Side-chain preferences of a nanobody designed against a YwgA family protein

The starting design is a nanobody (VHH) modelled against a YwgA family protein from Bacillota, with all three CDRs and part of its framework lying across the target's helices and loops.

Target sequence: MLPDHAKIMALLEDTEEVIGRKKLQKIVYIGKKLNLPFQEKYTFRMYGPYSEELTLRLEELCGLGLITECKETKAGYYQYRYELSEDGASFLEKFPLDWPAERAKPVLQSLNNQSARFLELVSTMLYFDHLPNEAVETRVAELKKSQNYRPEEFKEGWEYIESLQNQ

Starting nanobody: EVQLVESGGRLVRTGGSLRLSCAASGDIFDILYMGWFRQAPGKEREVVAEILLSSGTTWHADFVKGRFTISRDNAKNTVYLQMNSLKPEDTAVYYCAALVRRSGGGAGLHWGQGTQVTVSS

Structure prediction before any mutation:
Amino acid sequence: MLPDHAKIMALLEDTEEVIGRKKLQKIVYIGKKLNLPFQEKYTFRMYGPYSEELTLRLEELCGLGLITECKETKAGYYQYRYELSEDGASFLEKFPLDWPAERAKPVLQSLNNQSARFLELVSTMLYFDHLPNEAVETRVAELKKSQNYRPEEFKEGWEYIESLQNQ
Amino acid sequence: EVQLVESGGRLVRTGGSLRLSCAASGDIFDILYMGWFRQAPGKEREVVAEILLSSGTTWHADFVKGRFTISRDNAKNTVYLQMNSLKPEDTAVYYCAALVRRSGGGAGLHWGQGTQVTVSS
Repeated sequence: MLPDHAKIMALLEDTEEVIGRKKLQKIVYIGKKLNLPFQEKYTFRMYGPYSEELTLRLEELCGLGLITECKETKAGYYQYRYELSEDGASFLEKFPLDWPAERAKPVLQSLNNQSARFLELVSTMLYFDHLPNEAVETRVAELKKSQNYRPEEFKEGWEYIESLQNQ
Repeated sequence: EVQLVESGGRLVRTGGSLRLSCAASGDIFDILYMGWFRQAPGKEREVVAEILLSSGTTWHADFVKGRFTISRDNAKNTVYLQMNSLKPEDTAVYYCAALVRRSGGGAGLHWGQGTQVTVSS
């Protein structure tokens, strides 16, 4: 139980902050698909991969005072900022965690620097990664038709996935 | 100052049972989490069982499922580890950990000094 909380705290230590609930969901999903040892179970929802376990874990971490979730008002919407608290950093320092820190840090930092649109593309491509690349692109284009992903975006997606696998 | 004191560790035969206790005392506003960890000689410390005191949710490692049970007594700031069907592989120092909120508002992870459990063939 708490080892999985500590992994989310390690993610926030490496990224310093994550802006957006959906972005955090995608970072963890993509990390998991790239063999980072996240344990959260994902289901495919109308809008892509989602983990109720991650949502609950974030709520528990906030309730424990180990992370902060700051609600920010933007034009026409709310945005949530996630950060590791001082108590969370102290906890993580003292907690024995079996975690591939050297590989995880550059992967998580890279994912956090990407746009929500690009992470949605990459996460959806990885959901279908059991198929040949051409079939993946067809499935993603059909499923995410409203996003109007261009062929160049798919090429960028494949190159990005490959770059993270070589981390 | 917060202190955690484990007790109940001793020598038992294979198939035997033990109950470990961990009592928390000192500057405690509330306890948010308690857990049992163990460390065998030459091995890394590993989580055995955990409880979130706000919800009562418990978790047990696969290697102890069905044999060990974590429980609590909120009135005494105490958690227990009931250990049944003990195996020689369970031989280790058992540590208690607690996430404690102090009267001043900060929360921190605290460790006990450990209690030795030895399971003979």

Every structure and binding outcome here is computed, and none has been measured. Residues are numbered sequentially along each chain, without an antibody numbering scheme.

The binder's Tyr33, Val47, Glu50, Leu52 and Trp59 gather around the first three target residues, Met1, Leu2 and Pro3. Its Leu32 and Leu99 meet target Leu64, and the backbone of its Ala107 hydrogen-bonds to target Asp87. Binder Phe37, Leu109 and Trp111 cover a target patch formed by Phe91, Lys94, Phe95 and Pro96. Each mutant is made from, and compared with, the best design so far, called the parent sequence.

The edit L109V, in CDR3, is expected to weaken the complex with the target. Leu109 rests against target Phe91, Lys94 and Phe95, and the shorter valine may fall short of this largely aromatic surface. The mutant cannot be placed reliably, however, so its own contacts are unknown. Leucine stays.

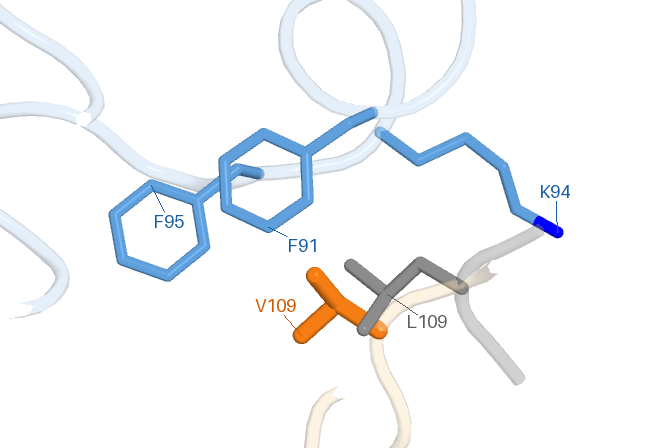
The L109V edit beside target Phe91, Lys94 and Phe95, with the old side chain in gray, the new one in orange and target residues in blue. Each close-up shows one of several predicted models, with close polar atoms joined by dashes; the discussion ignores those that don't recur across predictions.

Adding Y33D to CDR1 should make predicted binding far weaker. Tyr33 lies against target Leu2, whereas the mutant has no dependable modelled position. A small, charged side chain is presumably a poor substitute for an aromatic ring beside a leucine, and the edit is dropped.

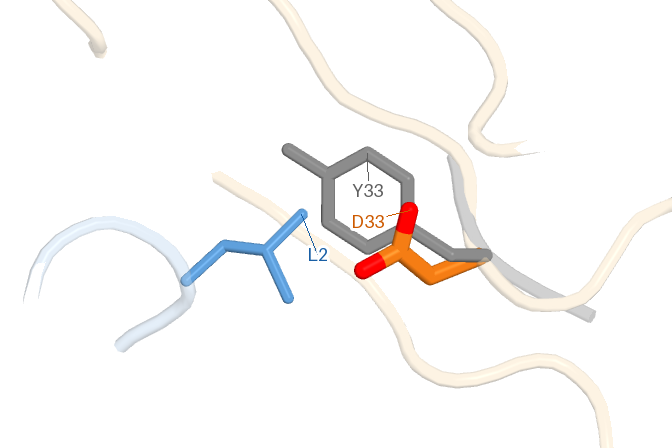
Y33D, overlaid on the parent's pose, with target Leu2.

For the E50D mutant, in CDR2, computed binding improves greatly. Glu50 hydrogen-bonds to the backbone of target Met1 and Leu2 and presses against both residues. Asp50, one methylene shorter, keeps those bonds and the packing with Met1, but not the packing with Leu2. Meanwhile binder Leu52 gains contact with target Glu60 and Leu64, and binder Phe37 loses target Pro96. The shorter acid may let CDR2 settle closer to the target while satisfying the same backbone groups. E50D enters the parent sequence.

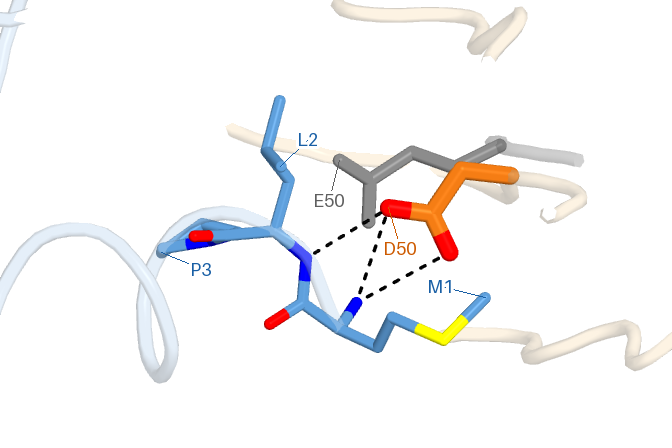
E50D with target Met1, Leu2 and Pro3.

L52Y, compared with this new parent sequence, is predicted to reduce affinity sharply. Leu52 of CDR2 now sits among target Met1, Glu60 and Leu64, where a larger, more rigid tyrosine may not fit. No trustworthy arrangement emerges for the mutant, and leucine is retained.

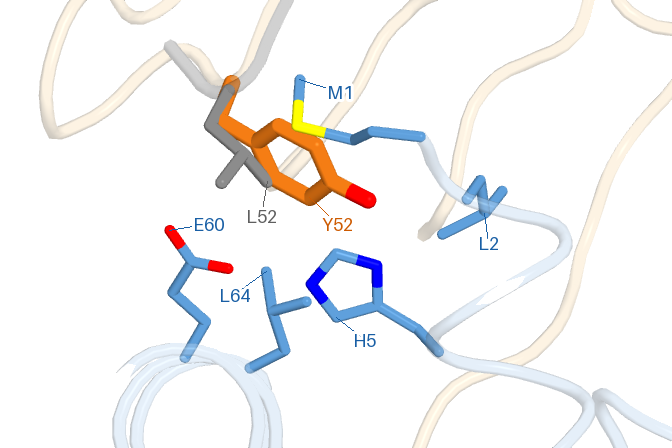
L52Y, overlaid on the parent's pose, with target Met1, Leu2, His5, Glu60 and Leu64.

A107H, in CDR3, is expected to weaken the complex severely. Histidine keeps the backbone hydrogen bond that Ala107 makes to target Asp87, and adds both a further hydrogen bond and packing with that residue. These contacts do not explain the loss, and they show that a richer local interaction need not give a better design. The edit is not kept.

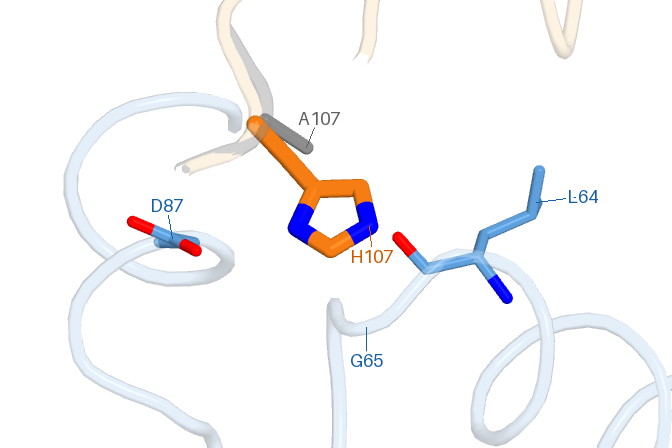
A107H with target Leu64, Gly65 and Asp87.

Introducing W59I into CDR2 should make modelled binding much weaker. Tryptophan and isoleucine both touch target Met1, so the contact partner does not change. The broad indole ring may cover the methionine in a way that this particular parent depends on. Trp59 remains.

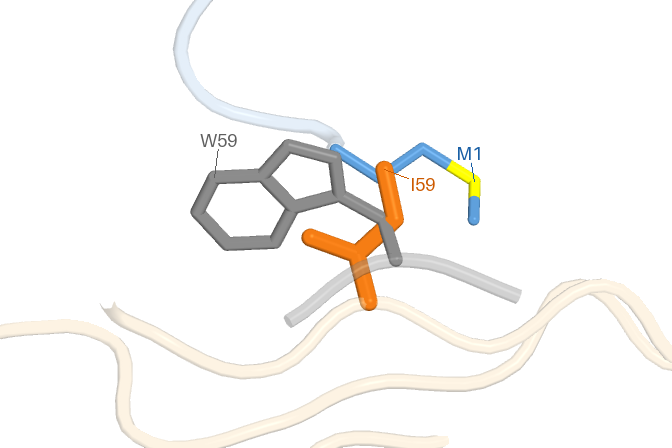
W59I with target Met1.

For the D50K mutant, predicted binding deteriorates greatly. Asp50 can accept hydrogen bonds from the backbone of target Met1 and Leu2, whereas the lysine side chain is long, positive and only a donor. It may also be repelled by the amino terminus of the target chain, although the mutant's placement is too uncertain to tell. The parent sequence keeps aspartate.

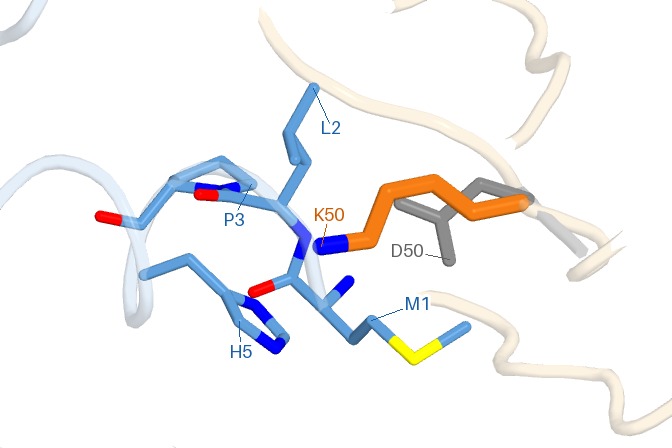
D50K, overlaid on the parent's pose, with target Met1, Leu2, Pro3 and His5.

T57R, in CDR2, is predicted to enhance affinity relative to the parent sequence. Thr57 only grazes target Met1, but arginine reaches target Leu56 and forms a salt bridge with target Glu60. Binder Trp111 also picks up target Phe95. The new side chain comes close to the target's own Arg57, yet the gains apparently outweigh that repulsion. T57R is carried forward with E50D.

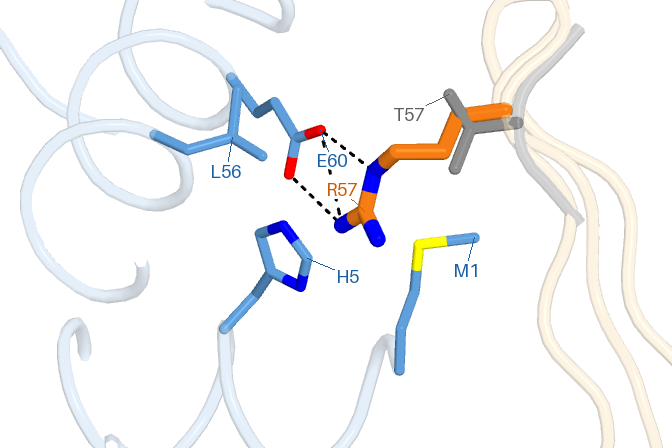
T57R with target Met1, His5, Leu56 and Glu60.

L52M is expected to leave the strength of the complex about unchanged. Methionine keeps leucine's contacts with target Met1, Glu60 and Leu64 and adds His5, while binder Phe37 gains target Leu2. A flexible nonpolar chain of similar size seems to serve equally well, but the extra contacts bring no clear advantage, so Leu52 stays.

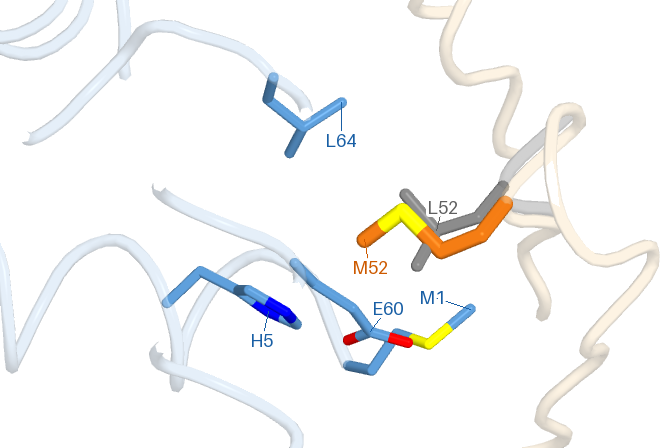
L52M with target Met1, His5, Glu60 and Leu64.

Adding L32I to CDR1 should make computed binding far weaker. Both isomers lean on target Leu64, so the contacts offer no explanation. Isoleucine branches nearer the backbone, which could disturb either the loop or the fit. The edit is set aside.

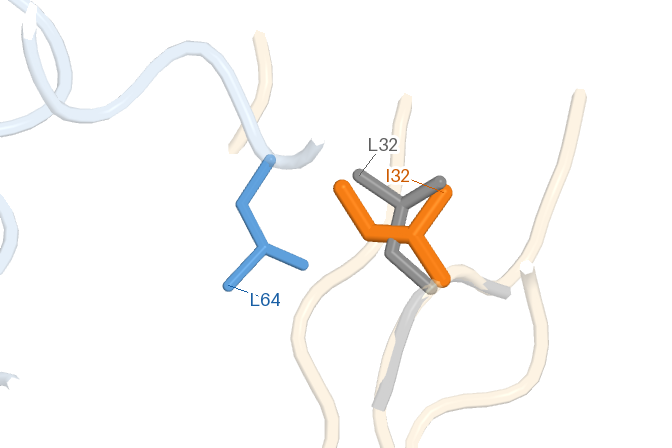
L32I with target Leu64.

For the A107V mutant, modelled binding improves. Valine preserves the backbone hydrogen bond to target Asp87 and adds no contact of its own, but binder Leu99 exchanges target Leu66 for Phe91. The benefit may therefore be indirect, with a compact, branched residue shaping CDR3 in a way that neither alanine nor the larger, polar histidine does. A107V joins E50D and T57R in the parent sequence.

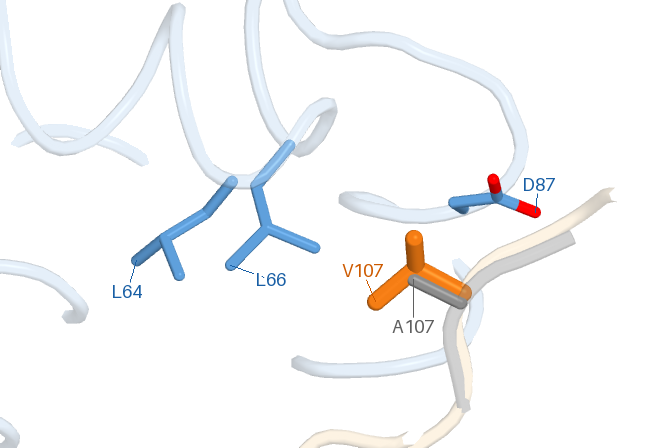
A107V with target Leu64, Leu66 and Asp87.

L52Q, compared with that parent sequence, is predicted to reduce affinity greatly. Glutamine still touches target Met1 but loses Glu60 and Leu64, and the change spreads. Binder Arg57 leaves target Leu56, binder Arg45 leaves target Pro96, and binder Val107 loses its bond to target Asp87. New contacts, from binder Tyr33 and Arg57 to target Met1 and from binder Phe37 to target Pro96, evidently do not compensate. Since the similarly sized methionine is tolerated, polarity is the likely problem. Leucine is kept.

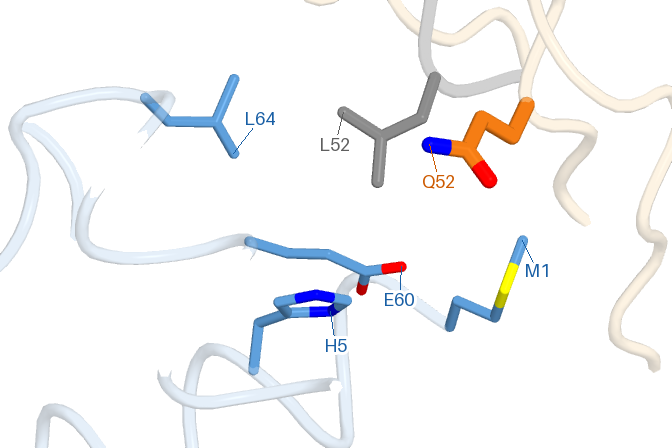
L52Q with target Met1, His5, Glu60 and Leu64.

D50M is expected to weaken the complex by a large margin, and it is not adopted. Methionine lacks the carboxylate that engages the backbone of target Met1 and Leu2, and no convincing docked position is found. Because methionine is neutral, the result suggests that avoiding a positive charge here is not enough.

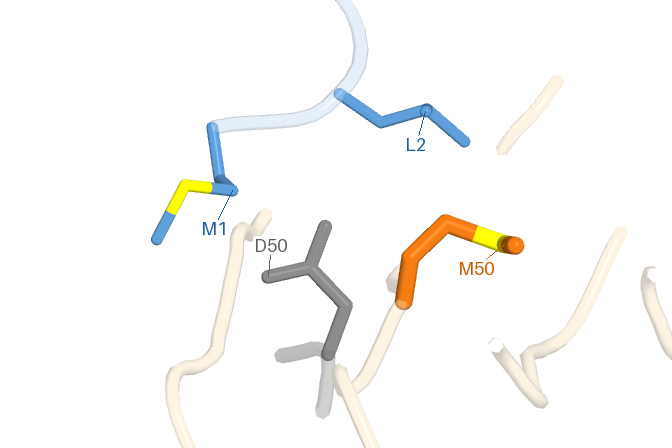
D50M with target Met1 and Leu2.

Adding W59I again, now to a parent carrying T57R and A107V, should make little difference to predicted binding. As before, either side chain contacts target Met1, yet the earlier large penalty is absent. The nearby salt bridge from binder Arg57 may make CDR2 less reliant on tryptophan, but the two parents differ by both edits and neither can be given the credit. With no gain, Trp59 stays.

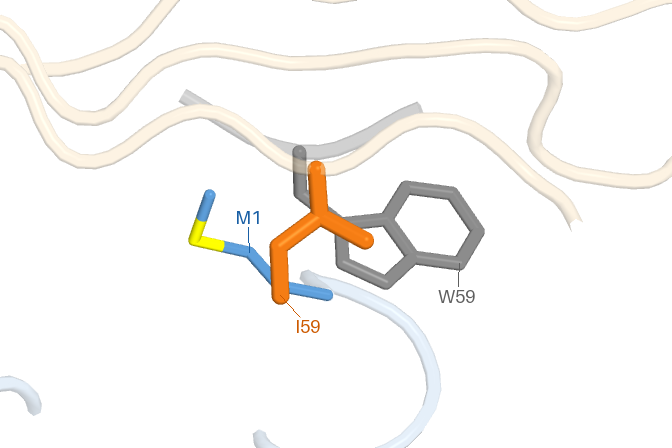
The W59I edit beside target Met1.

For the D50W mutant, computed binding deteriorates sharply. A bulky indole replaces the small acid bonded to the backbone of target Met1 and Leu2, and the complex cannot be modelled with any certainty. Lost hydrogen bonds and crowding are both plausible causes. The parent sequence is unchanged.

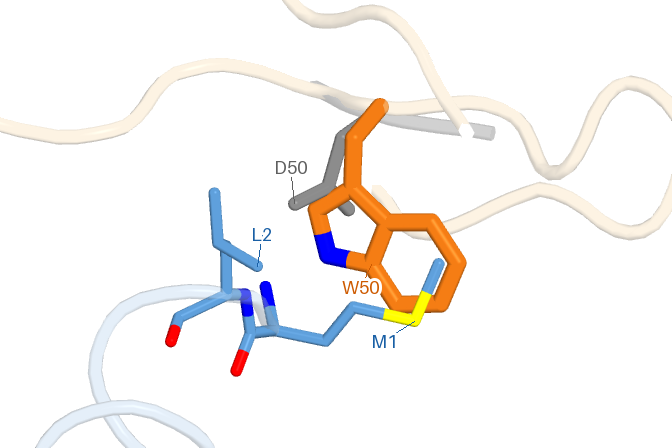
D50W, overlaid on the parent's pose, with target Met1 and Leu2.

The best design overall carries E50D, T57R and A107V. It is predicted to bind far better than the starting nanobody, and its interface is modelled with confidence.

Final nanobody: EVQLVESGGRLVRTGGSLRLSCAASGDIFDILYMGWFRQAPGKEREVVADILLSSGRTWHADFVKGRFTISRDNAKNTVYLQMNSLKPEDTAVYYCAALVRRSGGGVGLHWGQGTQVTVSS

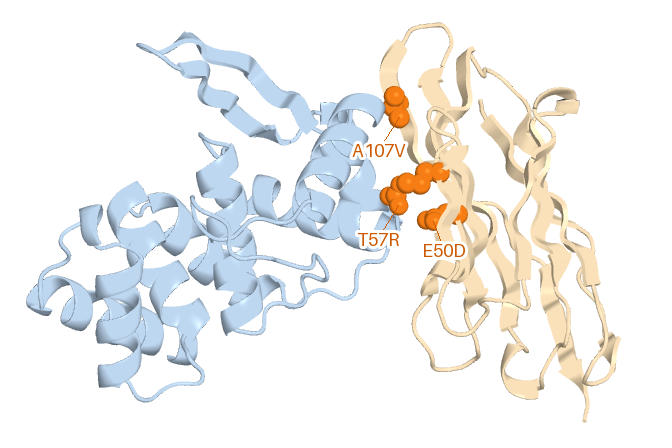
The whole final complex, with the target in pale blue, the binder in pale orange and the side chains that differ from the start as orange spheres.

Taken together, the predictions favor a binder that holds the start of the target chain by its backbone and surrounds it with nonpolar packing. Binder position 50 does best with aspartate, while glutamate, lysine, methionine and tryptophan all fare far worse. Position 52 calls for a medium-sized hydrophobic residue, leucine or methionine, to span target Met1, Glu60 and Leu64, and disfavors bulky tyrosine and polar glutamine. Arginine at position 57 supplies a charge partner for target Glu60. At position 107, whose backbone bonds to target Asp87, valine is preferred and histidine is best avoided.

Around these positions, the predictions favor keeping binder Leu32 against target Leu64, binder Tyr33 against target Leu2, and binder Leu109 on the target patch around Phe91 and Phe95. Even conservative replacements of those two leucines carry a cost, whereas position 59 accepts isoleucine for tryptophan only in the later background. Binder Leu99 and the framework residues Phe37, Arg45, Val47 and Trp111 complete the modelled interface, though no mutant tests what they require.